A minibinder against a ClpX-type zinc-binding domain protein

The target was a ClpX-type ZB domain-containing protein, with this sequence: MREQGLYKKYQVTKTSTGEEVEGVFILKPDTDPIAIAALQKYAELTEDELLAGQISEWLEALELMGSELPTKCDYCEDIAKVKSSPFMGDAGASMCKCCWDITREEYRASHGEEIGEF

The starting design was a minibinder of 80 residues: SLPPVIAEMPRFYAEGGRLRYEIVEVPYRSIEEAKRSLRRNHRVLMAIARELGLSSREIFRAEFVLSQAYMKAMEALKAQ

Backbone model:
Amino acid sequence: MREQGLYKKYQVTKTSTGEEVEGVFILKPDTDPIAIAALQKYAELTEDELLAGQISEWLEALELMGSELPTKCDYCEDIAKVKSSPFMGDAGASMCKCCWDITREEYRASHGEEIGEF
Amino acid sequence: SLPPVIAEMPRFYAEGGRLRYEIVEVPYRSIEEAKRSLRRNHRVLMAIARELGLSSREIFRAEFVLSQAYMKAMEALKAQ
Repeated sequence: MREQGLYKKYQVTKTSTGEEVEGVFILKPDTDPIAIAALQKYAELTEDELLAGQISEWLEALELMGSELPTKCDYCEDIAKVKSSPFMGDAGASMCKCCWDITREEYRASHGEEIGEF
Repeated sequence: SLPPVIAEMPRFYAEGGRLRYEIVEVPYRSIEEAKRSLRRNHRVLMAIARELGLSSREIFRAEFVLSQAYMKAMEALKAQ
């Protein structure tokens, strides 16, 4: 079946009245990184400080949950399960098992210690 | 207000097809500022690494230099 750009994917009703709502576009930041970017911009622009704060907290929670999903390794660029870099974690760098094992061997060879298994 | 911590941090660059760095003094006023600086510095390092096709060993050695400098700066910030 051919997918179209804008189409009614969800049926939305107003919680206070039960009325069907039309003319809306639904963003799912739990599965869509573009939705995350859109919500970040919305939080930046809104004058509603409570809403901005709640959006920011929601997106932070989703980022933590998403750490278990495969993502691009910052070192080899393969899509895989990643862990925070043992030396560059505060920079936000993540690495896959292959890159982790290489880093572990280089550290052992250089300093005689191990950083643990992936 | 507290004076900034003056950190000695590597500044990475490519020269003559090789990765190089010089140590520069960078003021940090907070732990968050130091983390943002680390992220930028690491991003520059990785861009150079990709441009030059550096080996994993070369990347590790540069990252370790950066990590050690960063940890020293963090110790100083936490001591304030």

The site combined target loops, carrying Asp74, Tyr75, Phe87 and Met88, with helical stretches around Asp90 and Ala91 and from Cys99 to His111. The binder's first helix brought Leu38, Arg39, His42 and Met46 to the region of Tyr75, Met88 and Ala91. Its second helix ran across the site, from Arg57 at the target's Glu106 to Tyr70 at the target's Asp90. Nothing here was tested at the bench: the structures and all effects on binding came from a model. Each mutant was built on the best design so far, called the reference, and compared with it.

We begin with Ser67His, in the binder's second helix. The predicted effect was positive. Serine had formed a hydrogen bond to the backbone of the target's Phe87. Histidine kept that bond and also rested against Phe87 and Met88, so its ring probably added buried surface while still serving as a polar partner. This mutant became the reference.

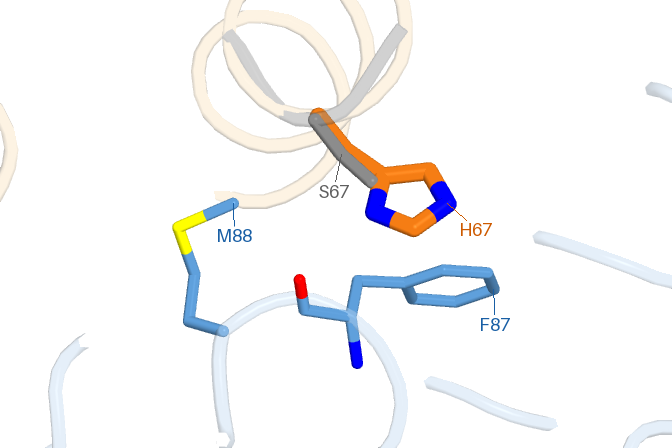
Ser67His beside the target's Phe87 and Met88, with the old side chain in gray, the new one in orange and target residues in blue. In every panel, a dashed line is a polar contact in that particular model; only those that persist from model to model count as bonds in the text.

The next mutant combined Arg39Trp, Phe60His and His67Ile, and by the model it was far less likely to bind. It could not be placed reliably on the target. In the reference, Arg39 had touched the target's Ala91, Phe60 had lain among Phe87, Thr103, Glu106 and Tyr107, and His67 had held its backbone bond. Added bulk, a more polar ring and an unavoidable loss of hydrogen bonding were all plausible, inseparable causes.

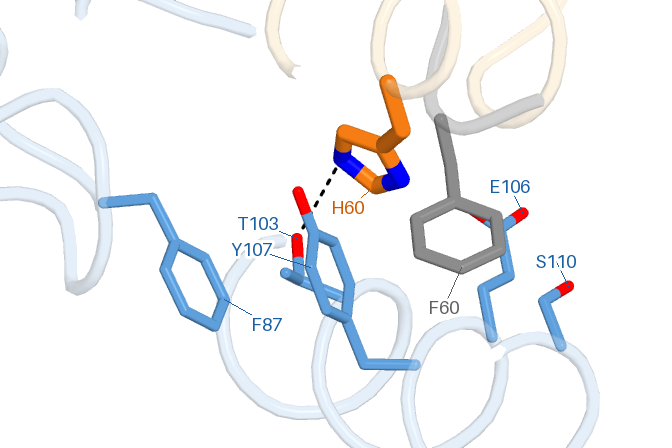
Phe60His, with the target's Phe87, Thr103, Glu106, Tyr107 and Ser110.

Then came Glu63Leu, in the second helix, whose predicted effect was strongly negative. Glutamate had hydrogen-bonded to the target's Tyr75 and leaned on Tyr75 and Met88. Leucine cannot make that bond, and no dependable pose emerged, suggesting that this reference relied on its hold on Tyr75.

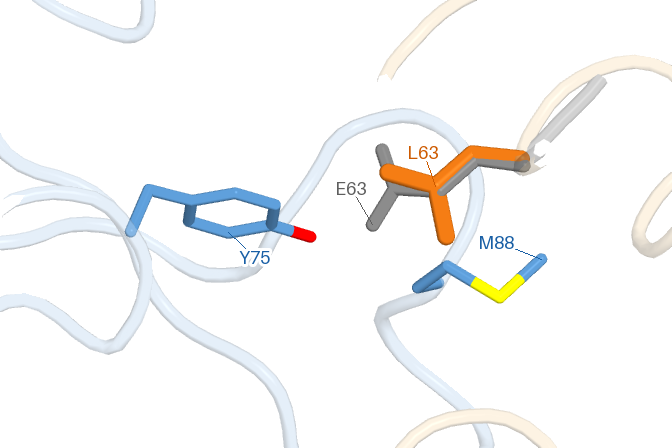
Glu63Leu near the target's Tyr75 and Met88, with the mutant laid onto the earlier design's pose.

Pairing Phe60Leu with Tyr70Glu made binding much less likely in the model. Again the binding arrangement was uncertain. The pair removed both the ring at binder position 60 and the tyrosine that had hydrogen-bonded to and lain against the target's Asp90. A glutamate facing that aspartate might well have been repelled.

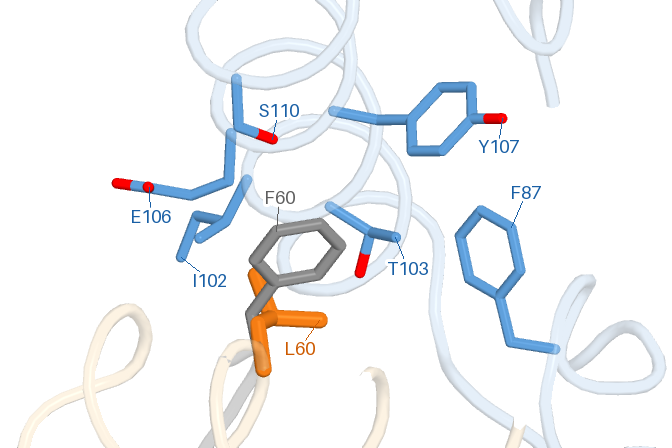
Phe60Leu, with the target's Phe87, Ile102, Thr103, Glu106, Tyr107 and Ser110.

Phe60Leu was then tried alone, and its predicted effect was negative. Leucine retained the contact with the target's Thr103 but gave up Phe87, Glu106 and Tyr107, apparently covering too little in this setting. The milder loss also implied that Tyr70Glu had done additional harm in the preceding pair.

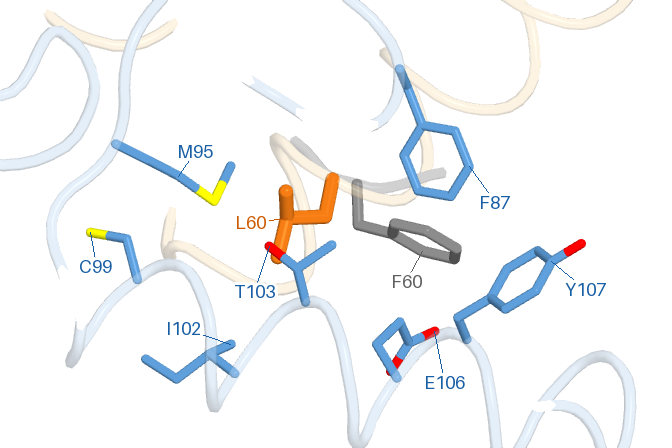
Phe60Leu among the target's Phe87, Met95, Cys99, Ile102, Thr103, Glu106 and Tyr107.

Ser56Leu and Glu63Leu, both in the second helix, together gave a mutant more likely to bind, by the model. Ser56 had only grazed the target's Ile102, whereas leucine nestled against Tyr75, Cys99 and Ile102, a largely nonpolar patch. Leu63 stayed against Tyr75 and Met88, while the binder's His42 took over hydrogen bonding to Tyr75 and its Arg57 reached Ile102. Since Glu63Leu alone had fared so poorly, the difference lay with Leu56, which presumably supplied a new anchor. Both substitutions entered the reference.

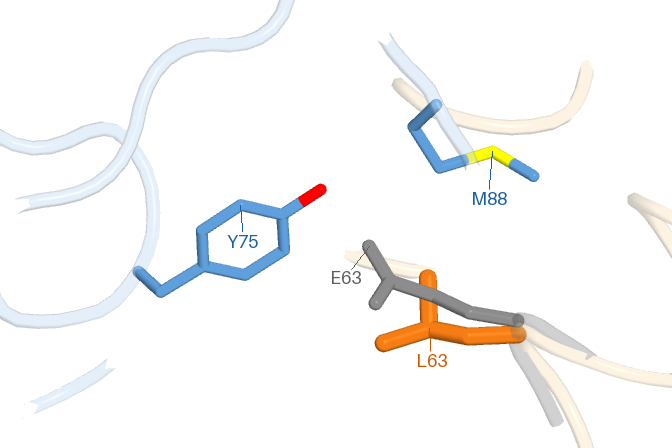
Glu63Leu beside the target's Tyr75 and Met88, with the old binder laid onto the new pose.

With Phe60Met, the predicted effect was neutral. The flexible methionine kept the target's Thr103 and traded the ring's other partners for Tyr75 and Met95. The binder's Arg61 gained a salt bridge to Glu106 and its Phe64 reached Thr103, but His67 lost its backbone bond. Gains and losses seemed to cancel, and the reference stayed.

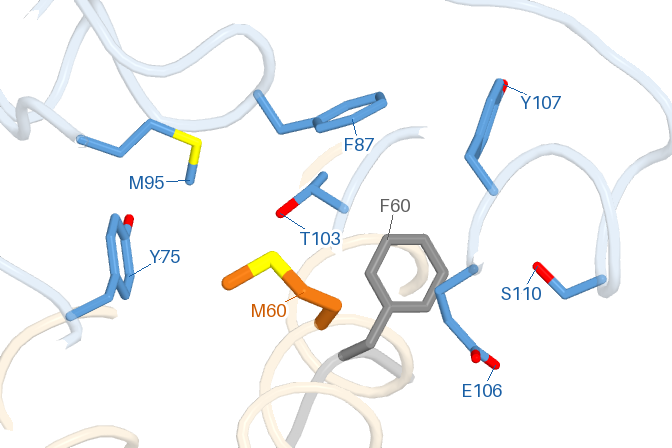
Phe60Met, with the target's Tyr75, Phe87, Met95, Thr103, Glu106, Tyr107 and Ser110.

Glu32Lys reversed a charge in the first helix and left the modelled likelihood of binding about unchanged. Neither side chain made lasting contact with the target, which fitted that indifference. The substitution was not kept.

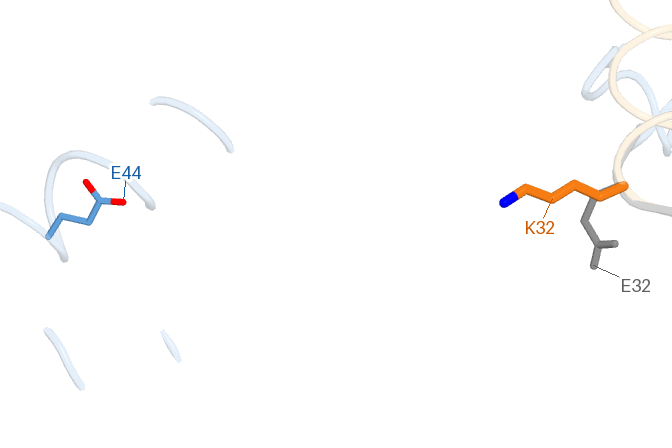
Glu32Lys, shown with the target's Glu44.

The following mutant carried Glu32Arg, Arg36Glu and Phe60Leu. For this trio the predicted effect was positive. Binder positions 32 and 36 had no persistent target contact before or after. Leu60 left the target's Phe87 and Tyr107 but sat against Ile102, Thr103 and Glu106. The salt bridge to Glu106 passed from the binder's Arg57 to Arg61, which also touched Ser110; Phe64 gained Thr103, and His67 lost its backbone bond.

Leucine at position 60 had been unfavorable earlier, so its surroundings, now including Leu56 and Leu63, may have mattered. The contacts did not reveal what the charge swaps contributed, and no single substitution could take the credit. All three passed into the reference.

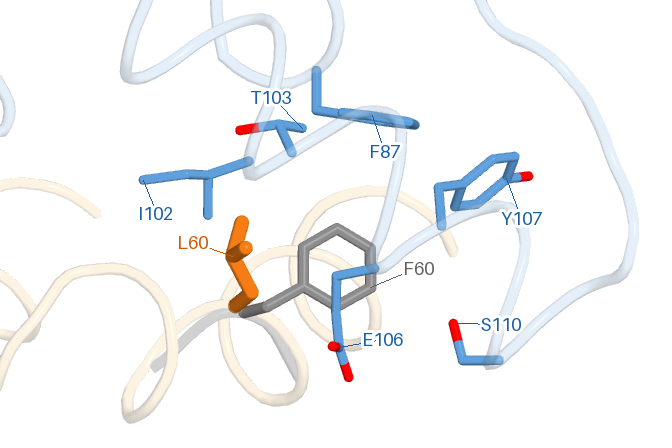
Phe60Leu, shown against the target's Phe87, Ile102, Thr103, Glu106, Tyr107 and Ser110.

Leu63Glu and His67Ser restored two starting residues, and the model judged the mutant less likely to bind. Glu63 recovered its hydrogen bond to the target's Tyr75, but the binder's His42 lost its own bond and contact there. Ser67 hardly reached Phe87 and Met88, which histidine had covered. The returning bond thus seemed merely to replace another, while packing on the loop thinned.

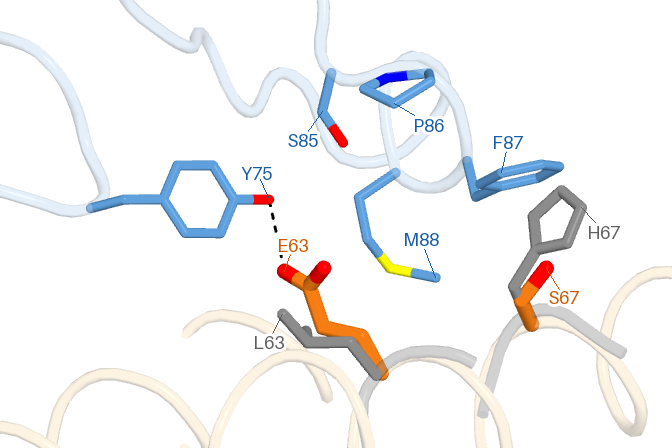
Leu63Glu and His67Ser, with the target's Tyr75, Ser85, Pro86, Phe87 and Met88.

For Leu63Thr, the model predicted essentially no change. Threonine touched the target's Met88 just as leucine had, with some reshuffling of contacts nearby. With His42 attending to Tyr75, position 63 apparently tolerated a smaller side chain. The reference kept its leucine.

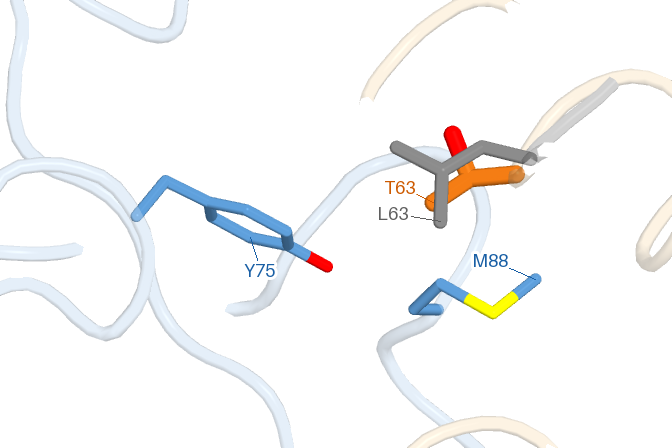
Leu63Thr near the target's Tyr75 and Met88, with the old binder laid onto the new pose.

Next were Leu60Gln and Arg61His, with a large negative predicted effect. Glutamine formed a hydrogen bond to the target's Thr103 but left Ile102, and the shorter, mostly neutral histidine kept neither the Glu106 salt bridge nor the Ser110 contact. The binder's Leu63 also came away from Met88, and its Phe64 from Phe87 and Thr103. The new hydrogen bond, and a returning bridge from Arg57, seemed poor compensation for that nonpolar packing.

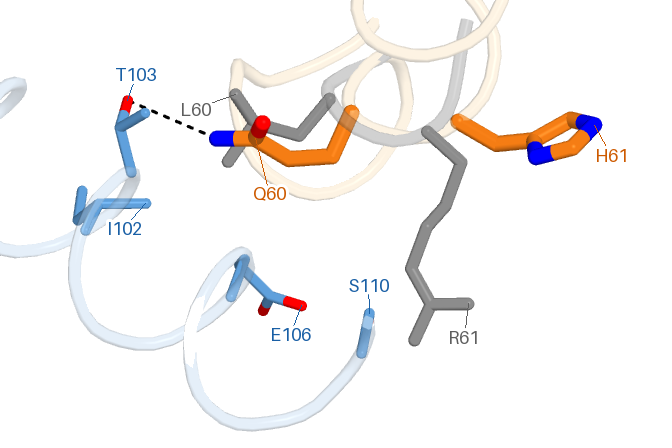
Leu60Gln and Arg61His, with the target's Ile102, Thr103, Glu106 and Ser110.

A mutant bearing Leu60Lys and Phe64Ala was, by the model, far less likely to bind. No trustworthy complex was obtained. Phe64 had spanned the target's Phe87, Thr103, Glu106, Tyr107 and His111, a surface alanine could scarcely cover, and lysine put a charge where leucine had met Ile102. Either change could have been responsible.

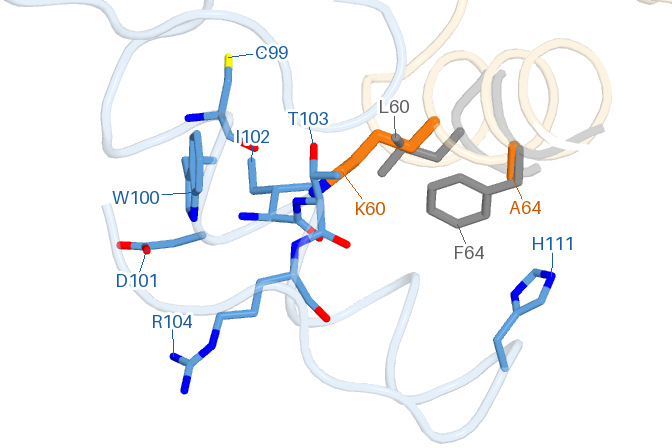
Phe64Ala and Leu60Lys, laid onto the earlier design's pose, with the target's Cys99 through Arg104 and His111.

Back in the first helix, His42Leu had a negative predicted effect. Histidine had hydrogen-bonded to the target's Tyr75 and touched Tyr75, Met88 and Ala91; leucine retained only Met88. Hydrophobicity alone evidently did not replace a ring that could also pair with the tyrosine.

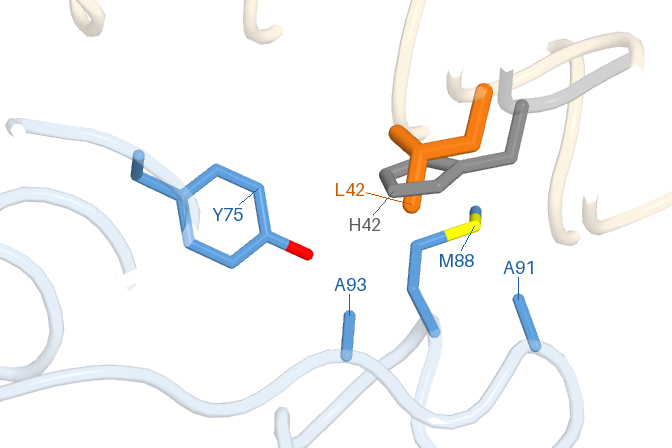
His42Leu, with the target's Tyr75, Met88, Ala91 and Ala93.

Leu38Ala, one helical turn away, sharply lowered the modelled likelihood of binding. Leucine had fitted against the target's Met88, Asp90 and Ala91, while alanine only brushed Met88 and Ala91. Across the interface, the binder's Arg61 lost Glu106 and Ser110, although Arg57 picked up Glu106. Leu38 therefore appeared to help seat the whole binder.

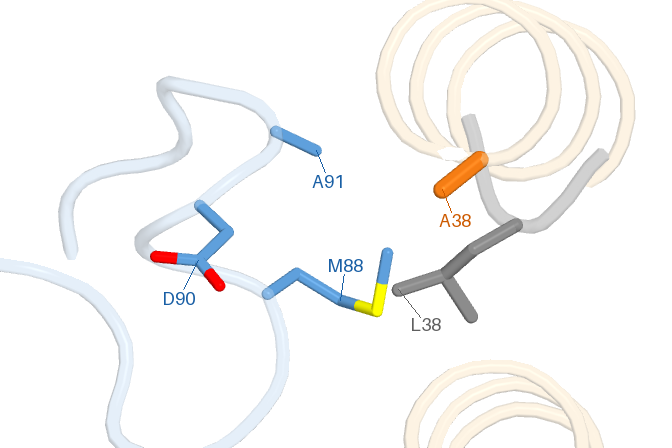
Leu38Ala, with the target's Met88, Asp90 and Ala91.

Arg61Gln was combined with Leu63Asn, and the predicted effect was negative. The uncharged glutamine made only glancing contact with the target's Glu106 and Ser110. Asparagine hydrogen-bonded to Tyr75 but left Met88, and the binder's His42 no longer lay against Tyr75. Arg57 shifted to Glu106, abandoning Ile102 and its salt bridge with Glu105. Once more, a new polar contact seemed not to repay what was lost, though the two substitutions could not be separated.

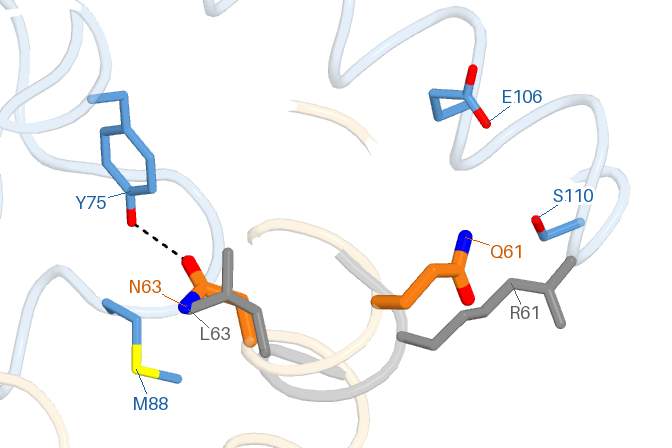
Leu63Asn and Arg61Gln, with the target's Tyr75, Met88, Glu106 and Ser110 and the old binder laid onto the new pose.

The best design overall carried Glu32Arg, Arg36Glu, Ser56Leu, Phe60Leu, Glu63Leu and Ser67His. By the model it was far more likely to bind than the start, and its interface was predicted with confidence. Its sequence was: SLPPVIAEMPRFYAEGGRLRYEIVEVPYRSIREAKESLRRNHRVLMAIARELGLSLREILRALFVLHQAYMKAMEALKAQ

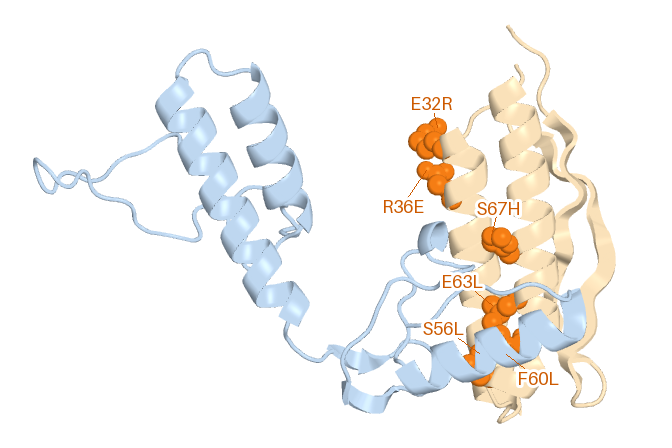
The whole final complex, with the target in pale blue, the binder in pale orange and side chains that differ from the start as orange spheres.

So what did this target want? The predictions favored substantial nonpolar side chains on the binder: Leu38 against the target's Met88 and Ala91, and Leu56 against Tyr75, Cys99 and Ile102. Position 60 took phenylalanine, methionine or leucine, depending on its surroundings, next to Phe64, whose ring covered the target's Phe87, Tyr107 and His111. They also favored rings with polar groups: His42 at the target's Tyr75, His67 at Phe87 and Met88, and Tyr70 at Asp90. The binder's Arg57 and Arg61 matched the acidic Glu105 and Glu106, and position 63 accepted leucine or threonine against Met88 once Leu56 and the His42 bond were in place.

The predictions argued against shrinking the binder's Leu38, making position 42 purely nonpolar, placing an acid opposite the target's Asp90, or leaving Tyr75 without a hydrogen-bonding partner. On the weaker evidence of combined substitutions, they also disfavored polar or charged residues at binder position 60, and the loss of Arg61 or Phe64.